Interviewer: The target is a DUF4123 domain-containing protein from Acinetobacter, possibly just one domain of it.

Target sequence: MINTDHPYFFINSLLDSESAYSLSKYTYLPDSLSDDRIINTISGEDFSIDYVNSILKSLKEDQELAFHSLVKTKSRKIYHIPMIDFSTSRLDREVYYRLKNFIDYKILSDMTFYSTGNSFHAYSSKLLTHKEWLKFMGSLLLVNPSNSSLKIIDNRWIGHRIMSGFSSLRWSNNSGIYKTLPKKTTFNLL

Starting minibinder sequence: MTAREAFEEALVAGQRLSDDELRALFPDEDLFYLAKFNANVLRDNPADEIRQTIRRAFDEYDEAVR

This is the structural model for those sequences.
Amino acid sequence: MINTDHPYFFINSLLDSESAYSLSKYTYLPDSLSDDRIINTISGEDFSIDYVNSILKSLKEDQELAFHSLVKTKSRKIYHIPMIDFSTSRLDREVYYRLKNFIDYKILSDMTFYSTGNSFHAYSSKLLTHKEWLKFMGSLLLVNPSNSSLKIIDNRWIGHRIMSGFSSLRWSNNSGIYKTLPKKTTFNLL
Amino acid sequence: MTAREAFEEALVAGQRLSDDELRALFPDEDLFYLAKFNANVLRDNPADEIRQTIRRAFDEYDEAVR
Repeated sequence: MINTDHPYFFINSLLDSESAYSLSKYTYLPDSLSDDRIINTISGEDFSIDYVNSILKSLKEDQELAFHSLVKTKSRKIYHIPMIDFSTSRLDREVYYRLKNFIDYKILSDMTFYSTGNSFHAYSSKLLTHKEWLKFMGSLLLVNPSNSSLKIIDNRWIGHRIMSGFSSLRWSNNSGIYKTLPKKTTFNLL
Repeated sequence: MTAREAFEEALVAGQRLSDDELRALFPDEDLFYLAKFNANVLRDNPADEIRQTIRRAFDEYDEAVR
């Protein structure tokens, strides 16, 4: 049973009843260019907590659930919910300044962050066209410092998401390879 | 008190500011989005850290738009 710290509650607040949203069941395959995702499409009207809990219960032992960036409106226009998959262990002052300096404030303004145990996810409510989404994904590469081996943003995730044409982030903790469900968090400026 | 000072005091106090309240403080769209981002991510940090971060963010904005 997911609680109010789960990213569903951020997404629920921005749902449009007539738009279509996507989730997938998948097995984690870190270096494969292919994945065997099972796509589930749901209208904003039907995208309830009961639906999410039901699809979580349907996961096979080796599967996880992901939520996708794609939003298909009633008029068949395609948009993306901005997402970030981090690789850093801290949302600290350096991360704050890197994000502030490289990502458009309209995207950042309501960005909400979630701890995944070892790192973080983030979502914004600013829907992007496909072209704007590609620019945003490119800007995430620039968040990573050019002169450091440590990465703030997971550049492999960026590569896979651009190649697939959509962002996706894990919403479950089922397969035993992850520490926790995503849980709402904030920055620690220490 | 200035808008920036009022914003800083609200964040330090843990006050949640609505979009309407933020737009009243910051009619300029770029400042509104900057303020909204900081209000969202700096929550629950110590007062001195919030103040330092916000003041630097506004100083950098002022320099960039000069």

Designer: All the structures and binding effects discussed here are computed, and none is measured.

Interviewer: The first candidate carries E60Y, in the binder's helix 4. What happens?

Designer: It is predicted to bind more weakly than the starting design. E60 forms a salt bridge with target K100, whereas tyrosine lies against target N101 and the binder shifts. Losing the charge pair probably costs more than the ring adds.

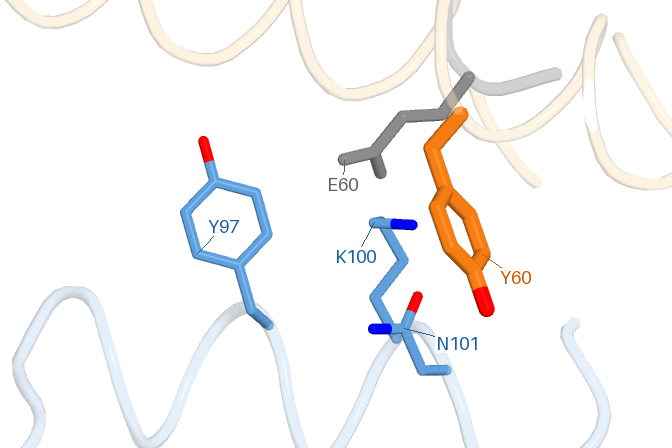
E60Y with target Y97, K100 and N101; in the close-ups, the old side chain is gray, the new one orange and the target's residues blue. The close-ups each come from a single predicted structure, whose polar contacts are dashed; only those that persist from model to model count as bonds in the text.

Interviewer: What about L34W with N40D, in helix 3?

Designer: Together they are predicted to impair binding severely. L34 rests against target Y105, and N40 hydrogen-bonds to the backbone of target M111. The candidate has no reliable placement, so excess bulk at 34 and a lost hydrogen-bond donor at 40 are only possible causes.

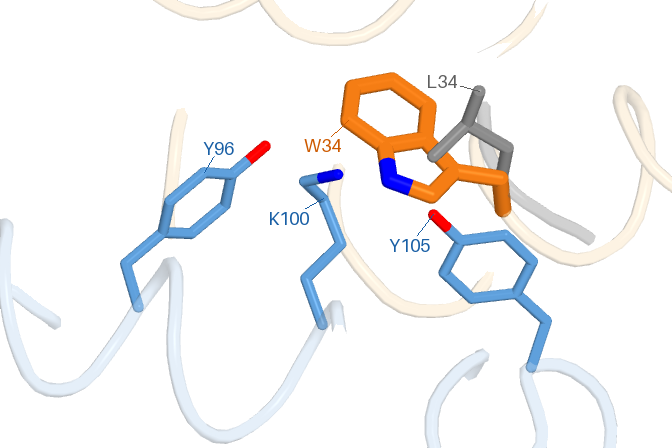
L34W overlaid on the earlier design's pose, with target Y96, K100 and Y105.

Interviewer: And Y33H in helix 3, with V65T in helix 4?

Designer: This pair is predicted to improve binding, and it becomes the current lead. The binder shifts, and histidine keeps tyrosine's contacts with target Y105, K106 and S109 while adding a hydrogen bond to S109. Position 65 has no consistent target contact either way. That points toward histidine, although neither mutation is tested alone.

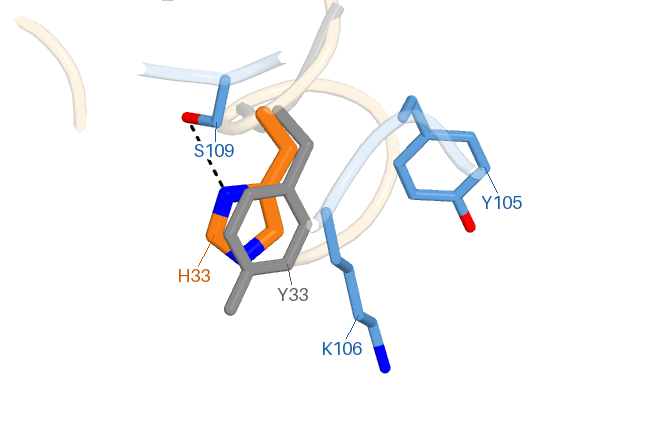
Y33H with target Y105, K106 and S109.

Interviewer: How do E29D and F37M, in helix 3, compare with that lead?

Designer: The prediction is for much weaker binding. E29 only grazes target K106, but F37 sits against target Y96 and L108, with its backbone hydrogen-bonded to that of target S109. Flexible methionine may replace a flat ring poorly, though no dependable pose emerges and the mutations can't be separated.

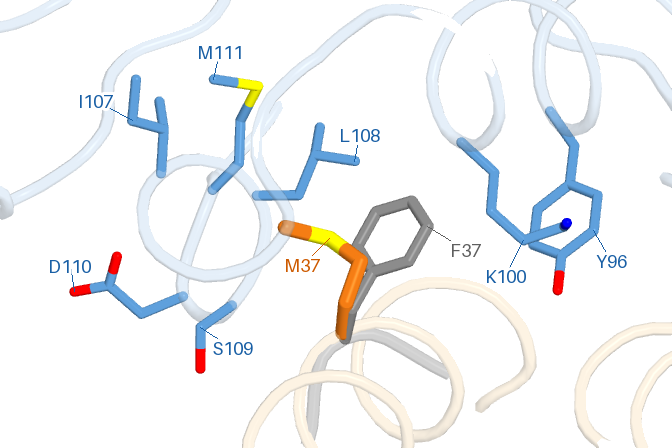
F37M overlaid on the earlier design's pose, with target Y96, K100, I107, L108, S109, D110 and M111.

Interviewer: What does K36R in helix 3 do, paired with P46K in the following loop?

Designer: The candidate is predicted to bind far more weakly. In the current lead, K36 leans on target S109 and P46 on target L190. Removing proline could loosen the loop, but the new arrangement is too uncertain to blame either mutation.

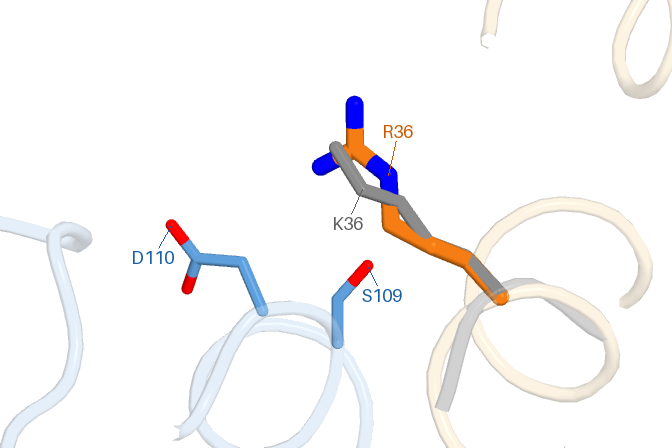
K36R overlaid on the earlier design's pose, with target S109 and D110.

Interviewer: Suppose E29Y comes with F37Y?

Designer: A large loss of binding is predicted, without a trustworthy pose. Tyrosine preserves the ring at 37 but adds a hydroxyl, which may be hard to accommodate near target Y96 and L108. The mutation at 29, beside target K106, could also contribute.

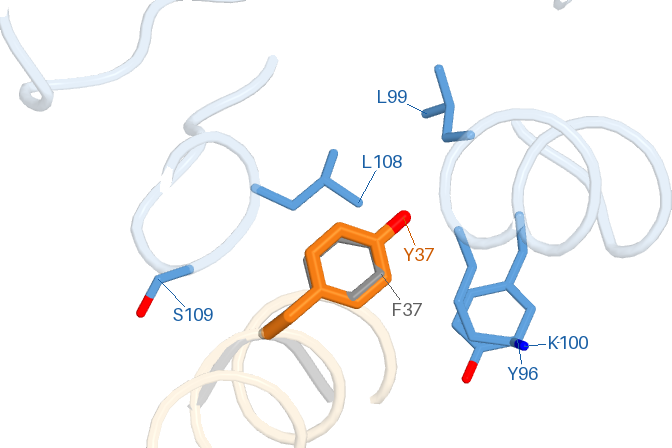
F37Y overlaid on the earlier design's pose, with target Y96, L99, K100, L108 and S109.

Interviewer: And E29W alone?

Designer: It is predicted to impair binding. Like glutamate, tryptophan merely brushes target K106. Binder F37 gains contact with target K100, and the backbone of binder V41 hydrogen-bonds to target T186, so the contacts don't explain the decline. Losing a negative charge near K106 might matter.

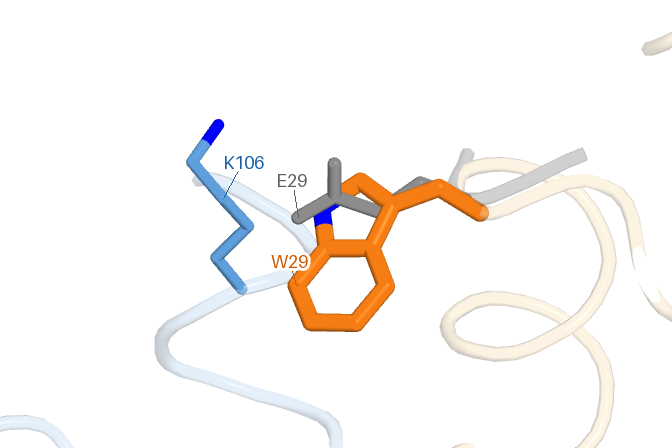
E29W with target K106.

Interviewer: How does E29K fare with L42Y, also in helix 3?

Designer: They are predicted to weaken binding sharply. Lysine brings a like charge near target K106, while tyrosine replaces a leucine nestled against target L189. Repulsion and crowding are both plausible, but the model can't place this candidate with confidence.

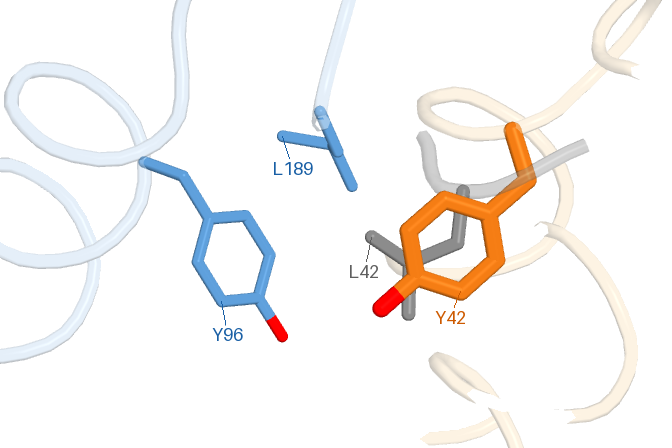
L42Y with target Y96 and L189.

Interviewer: What happens with E60V?

Designer: This candidate is predicted to bind much more weakly. The salt bridge to target K100 dwindles to a glancing touch, and a new hydrogen bond from binder V41's backbone to target T186 doesn't compensate. Taken with E60Y, this suggests that position 60 needs its negative charge.

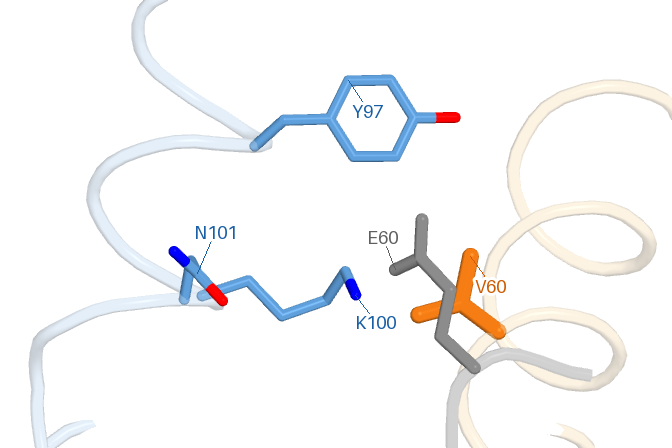
E60V with target Y97, K100 and N101.

Interviewer: And T53V, in helix 4?

Designer: Tighter binding is predicted, so T53V joins the current lead. Threonine hydrogen-bonds to target R93 and touches target Y96 and L189. Valine, similar in shape but nonpolar, fits against all of them, and binder Q52 now hydrogen-bonds to R93. The likely benefit is a better match to hydrophobic neighbors while R93 still has polar partners.

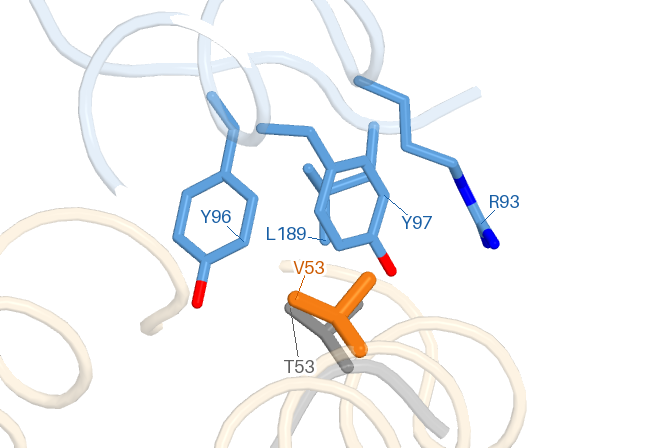
T53V with target R93, Y96, Y97 and L189.

Interviewer: What about D30M in helix 3, together with E60D?

Designer: The pair is predicted to improve binding, and both are carried forward. Aspartate at 30 hardly reaches target Y105, whereas the longer, nonpolar methionine settles against it. At 60, the shorter acid preserves the salt bridge with target K100. The added packing may explain the gain, but the individual contributions are unknown.

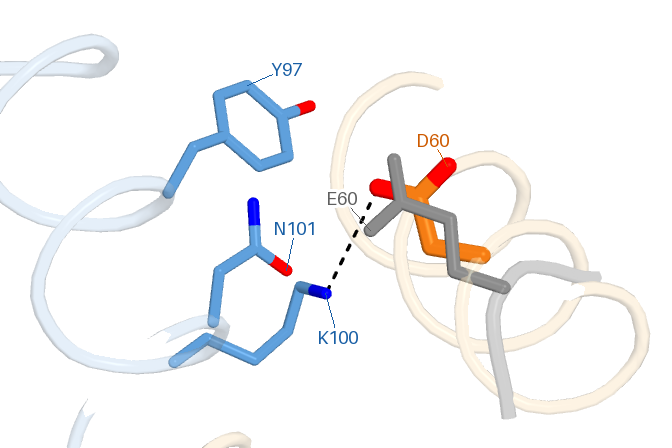
E60D with target Y97, K100 and N101.

Interviewer: How does that lead respond to L34A with N40F?

Designer: It is predicted to bind far more weakly. L34 now contacts target K100 and Y105, and N40 hydrogen-bonds to the backbone of target S109. Alanine offers less packing surface, and phenylalanine's side chain can't make that bond. Either could matter, as no credible pose shows what replaces them.

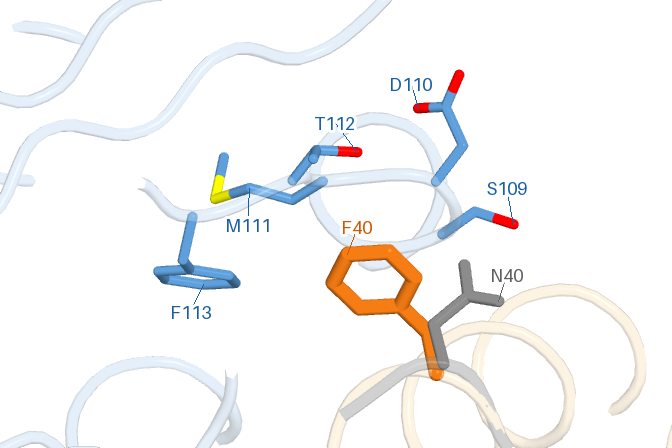
N40F overlaid on the earlier design's pose, with target S109, D110, M111, T112 and F113.

Interviewer: And L34I with E49V, in helix 4?

Designer: These are predicted to impair binding greatly. Isoleucine loses leucine's steady hold on target K100 and Y105. Valine still touches target L189 and L190 but gives up the salt bridge to target R93. Binder F37 and V41 also leave target F113, and binder L42 leaves target Y96. Binder K36 gains contacts with target S109 and D110, including a salt bridge to D110, apparently too little to offset this.

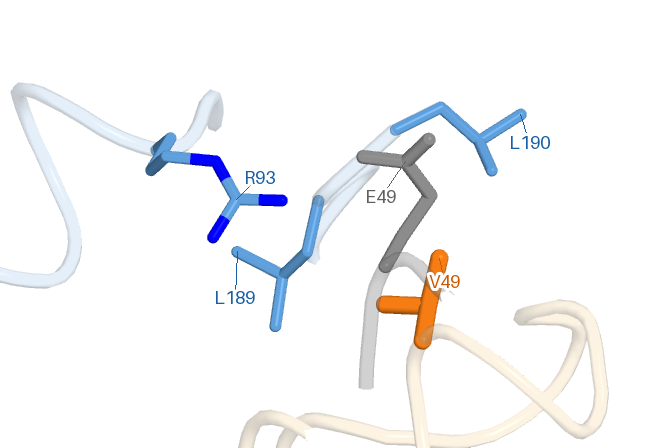
E49V with target R93, L189 and L190.

Interviewer: What does N38P do in helix 3?

Designer: On its own, it is predicted to weaken binding drastically, leaving the pose uncertain. N38 hydrogen-bonds to target Y96. Proline removes that side-chain bond and lacks the backbone NH that a helix uses, so it may also distort the helix carrying many of the binder's contacts.

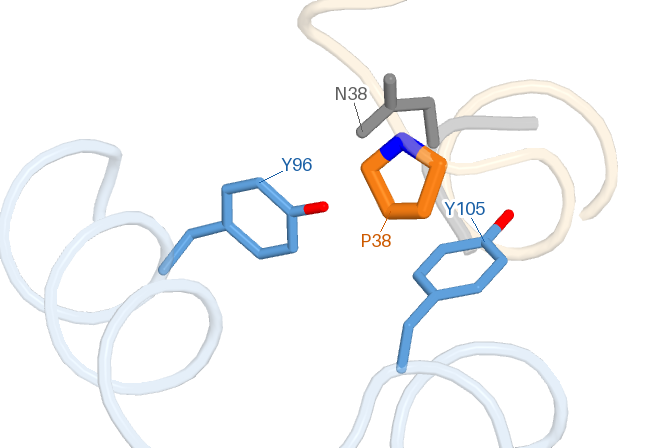
N38P with target Y96 and Y105.

Interviewer: What if V41F, in helix 3, accompanies E49V?

Designer: Much weaker binding is the prediction. Phenylalanine retains valine's contacts with target Y96, F113 and F187, but the backbone hydrogen bond to target T186 disappears and the binder shifts. V49 loses the salt bridge to target R93 and only skims target L189 and L190. Binder K36 pairs with target D110, while binder L34, N40 and L42 lose contacts. The ring may be too bulky, though E49V could account for much of the loss.

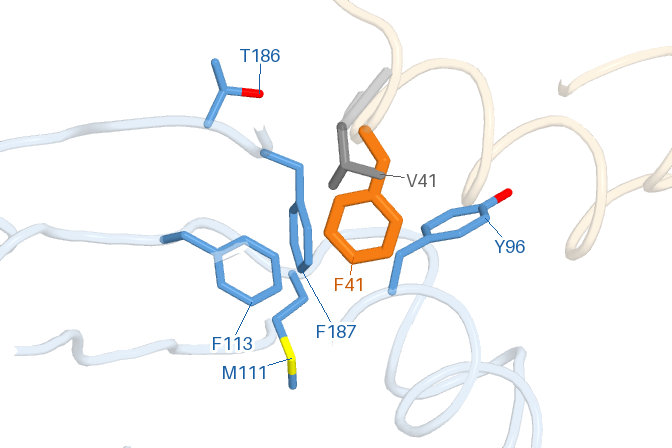
V41F with target Y96, M111, F113, T186 and F187.

Interviewer: How about L34K with E49H?

Designer: The combination is predicted to bind far more weakly. Lysine puts a positive charge where leucine meets target K100 and Y105, and histidine can't reproduce glutamate's salt bridge to target R93. Both look unfavorable, but there is no reliable pose to confirm either explanation.

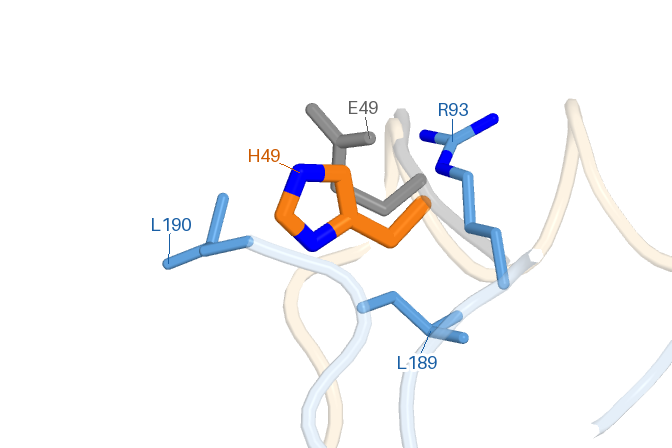
E49H overlaid on the earlier design's pose, with target R93, L189 and L190.

Interviewer: And F37R?

Designer: This single mutation is predicted to impair binding severely, and the model finds no convincing placement. In the current lead, F37 is tucked against target Y96, L108 and F113. A charged, flexible arginine probably suits those hydrophobic surroundings poorly.

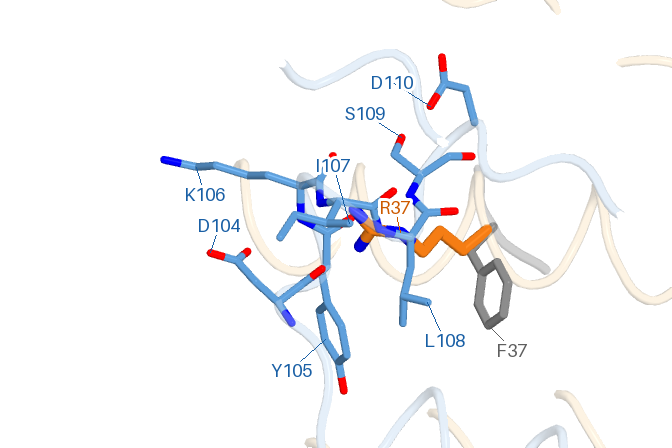
F37R overlaid on the earlier design's pose, with target D104, Y105, K106, I107, L108, S109 and D110.

Interviewer: What follows from E49D with R56D, both in helix 4?

Designer: They are predicted to reduce binding substantially. D49 keeps the charge but has no lasting target contact, perhaps because it is too short. D56 hydrogen-bonds to target Y97, where arginine lay against it. Elsewhere, binder V41 and Q52 lose their hydrogen bonds to target T186 and R93, respectively, and binder L42 loses target Y96. Neither mutation can be singled out.

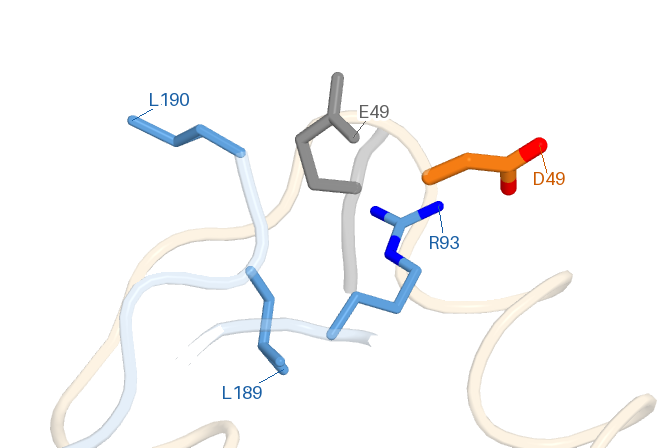
E49D with target R93, L189 and L190.

Interviewer: Which design comes out best overall?

Designer: The one carrying D30M, Y33H, T53V, E60D and V65T. It is predicted to bind far more tightly than the starting design, with a confidently modelled interface.

Its sequence is: MTAREAFEEALVAGQRLSDDELRALFPDEMLFHLAKFNANVLRDNPADEIRQVIRRAFDDYDEATR

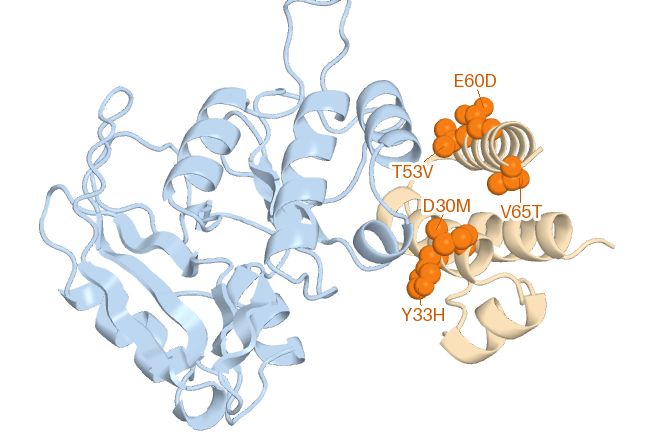
The whole final complex, with the target pale blue, the binder pale orange and side chains that differ from the start as orange spheres.

Interviewer: So what does this target want from a binder?

Designer: The predictions favor a hydrophobic center, with phenylalanine at binder position 37, valine at 41 and 53, and leucine at 42, together covering target Y96, L108, F113, F187 and L189. Beside it, binder M30, H33 and L34 gather around target Y105.

Polar contacts frame that center. Binder H33 and N40 hydrogen-bond to target S109, N38 to target Y96, Q52 to target R93, and N45 to the target backbone at F187 and L189. The favored acids are glutamate at 49, facing target R93, and aspartate or glutamate at 60, facing target K100.

The predictions argue most directly against arginine at 37, proline at 38, tryptophan at 29 and uncharged replacements at 60. Changing 34, 40, 41, 42 or 49 also looks risky, although that evidence comes only from paired mutations.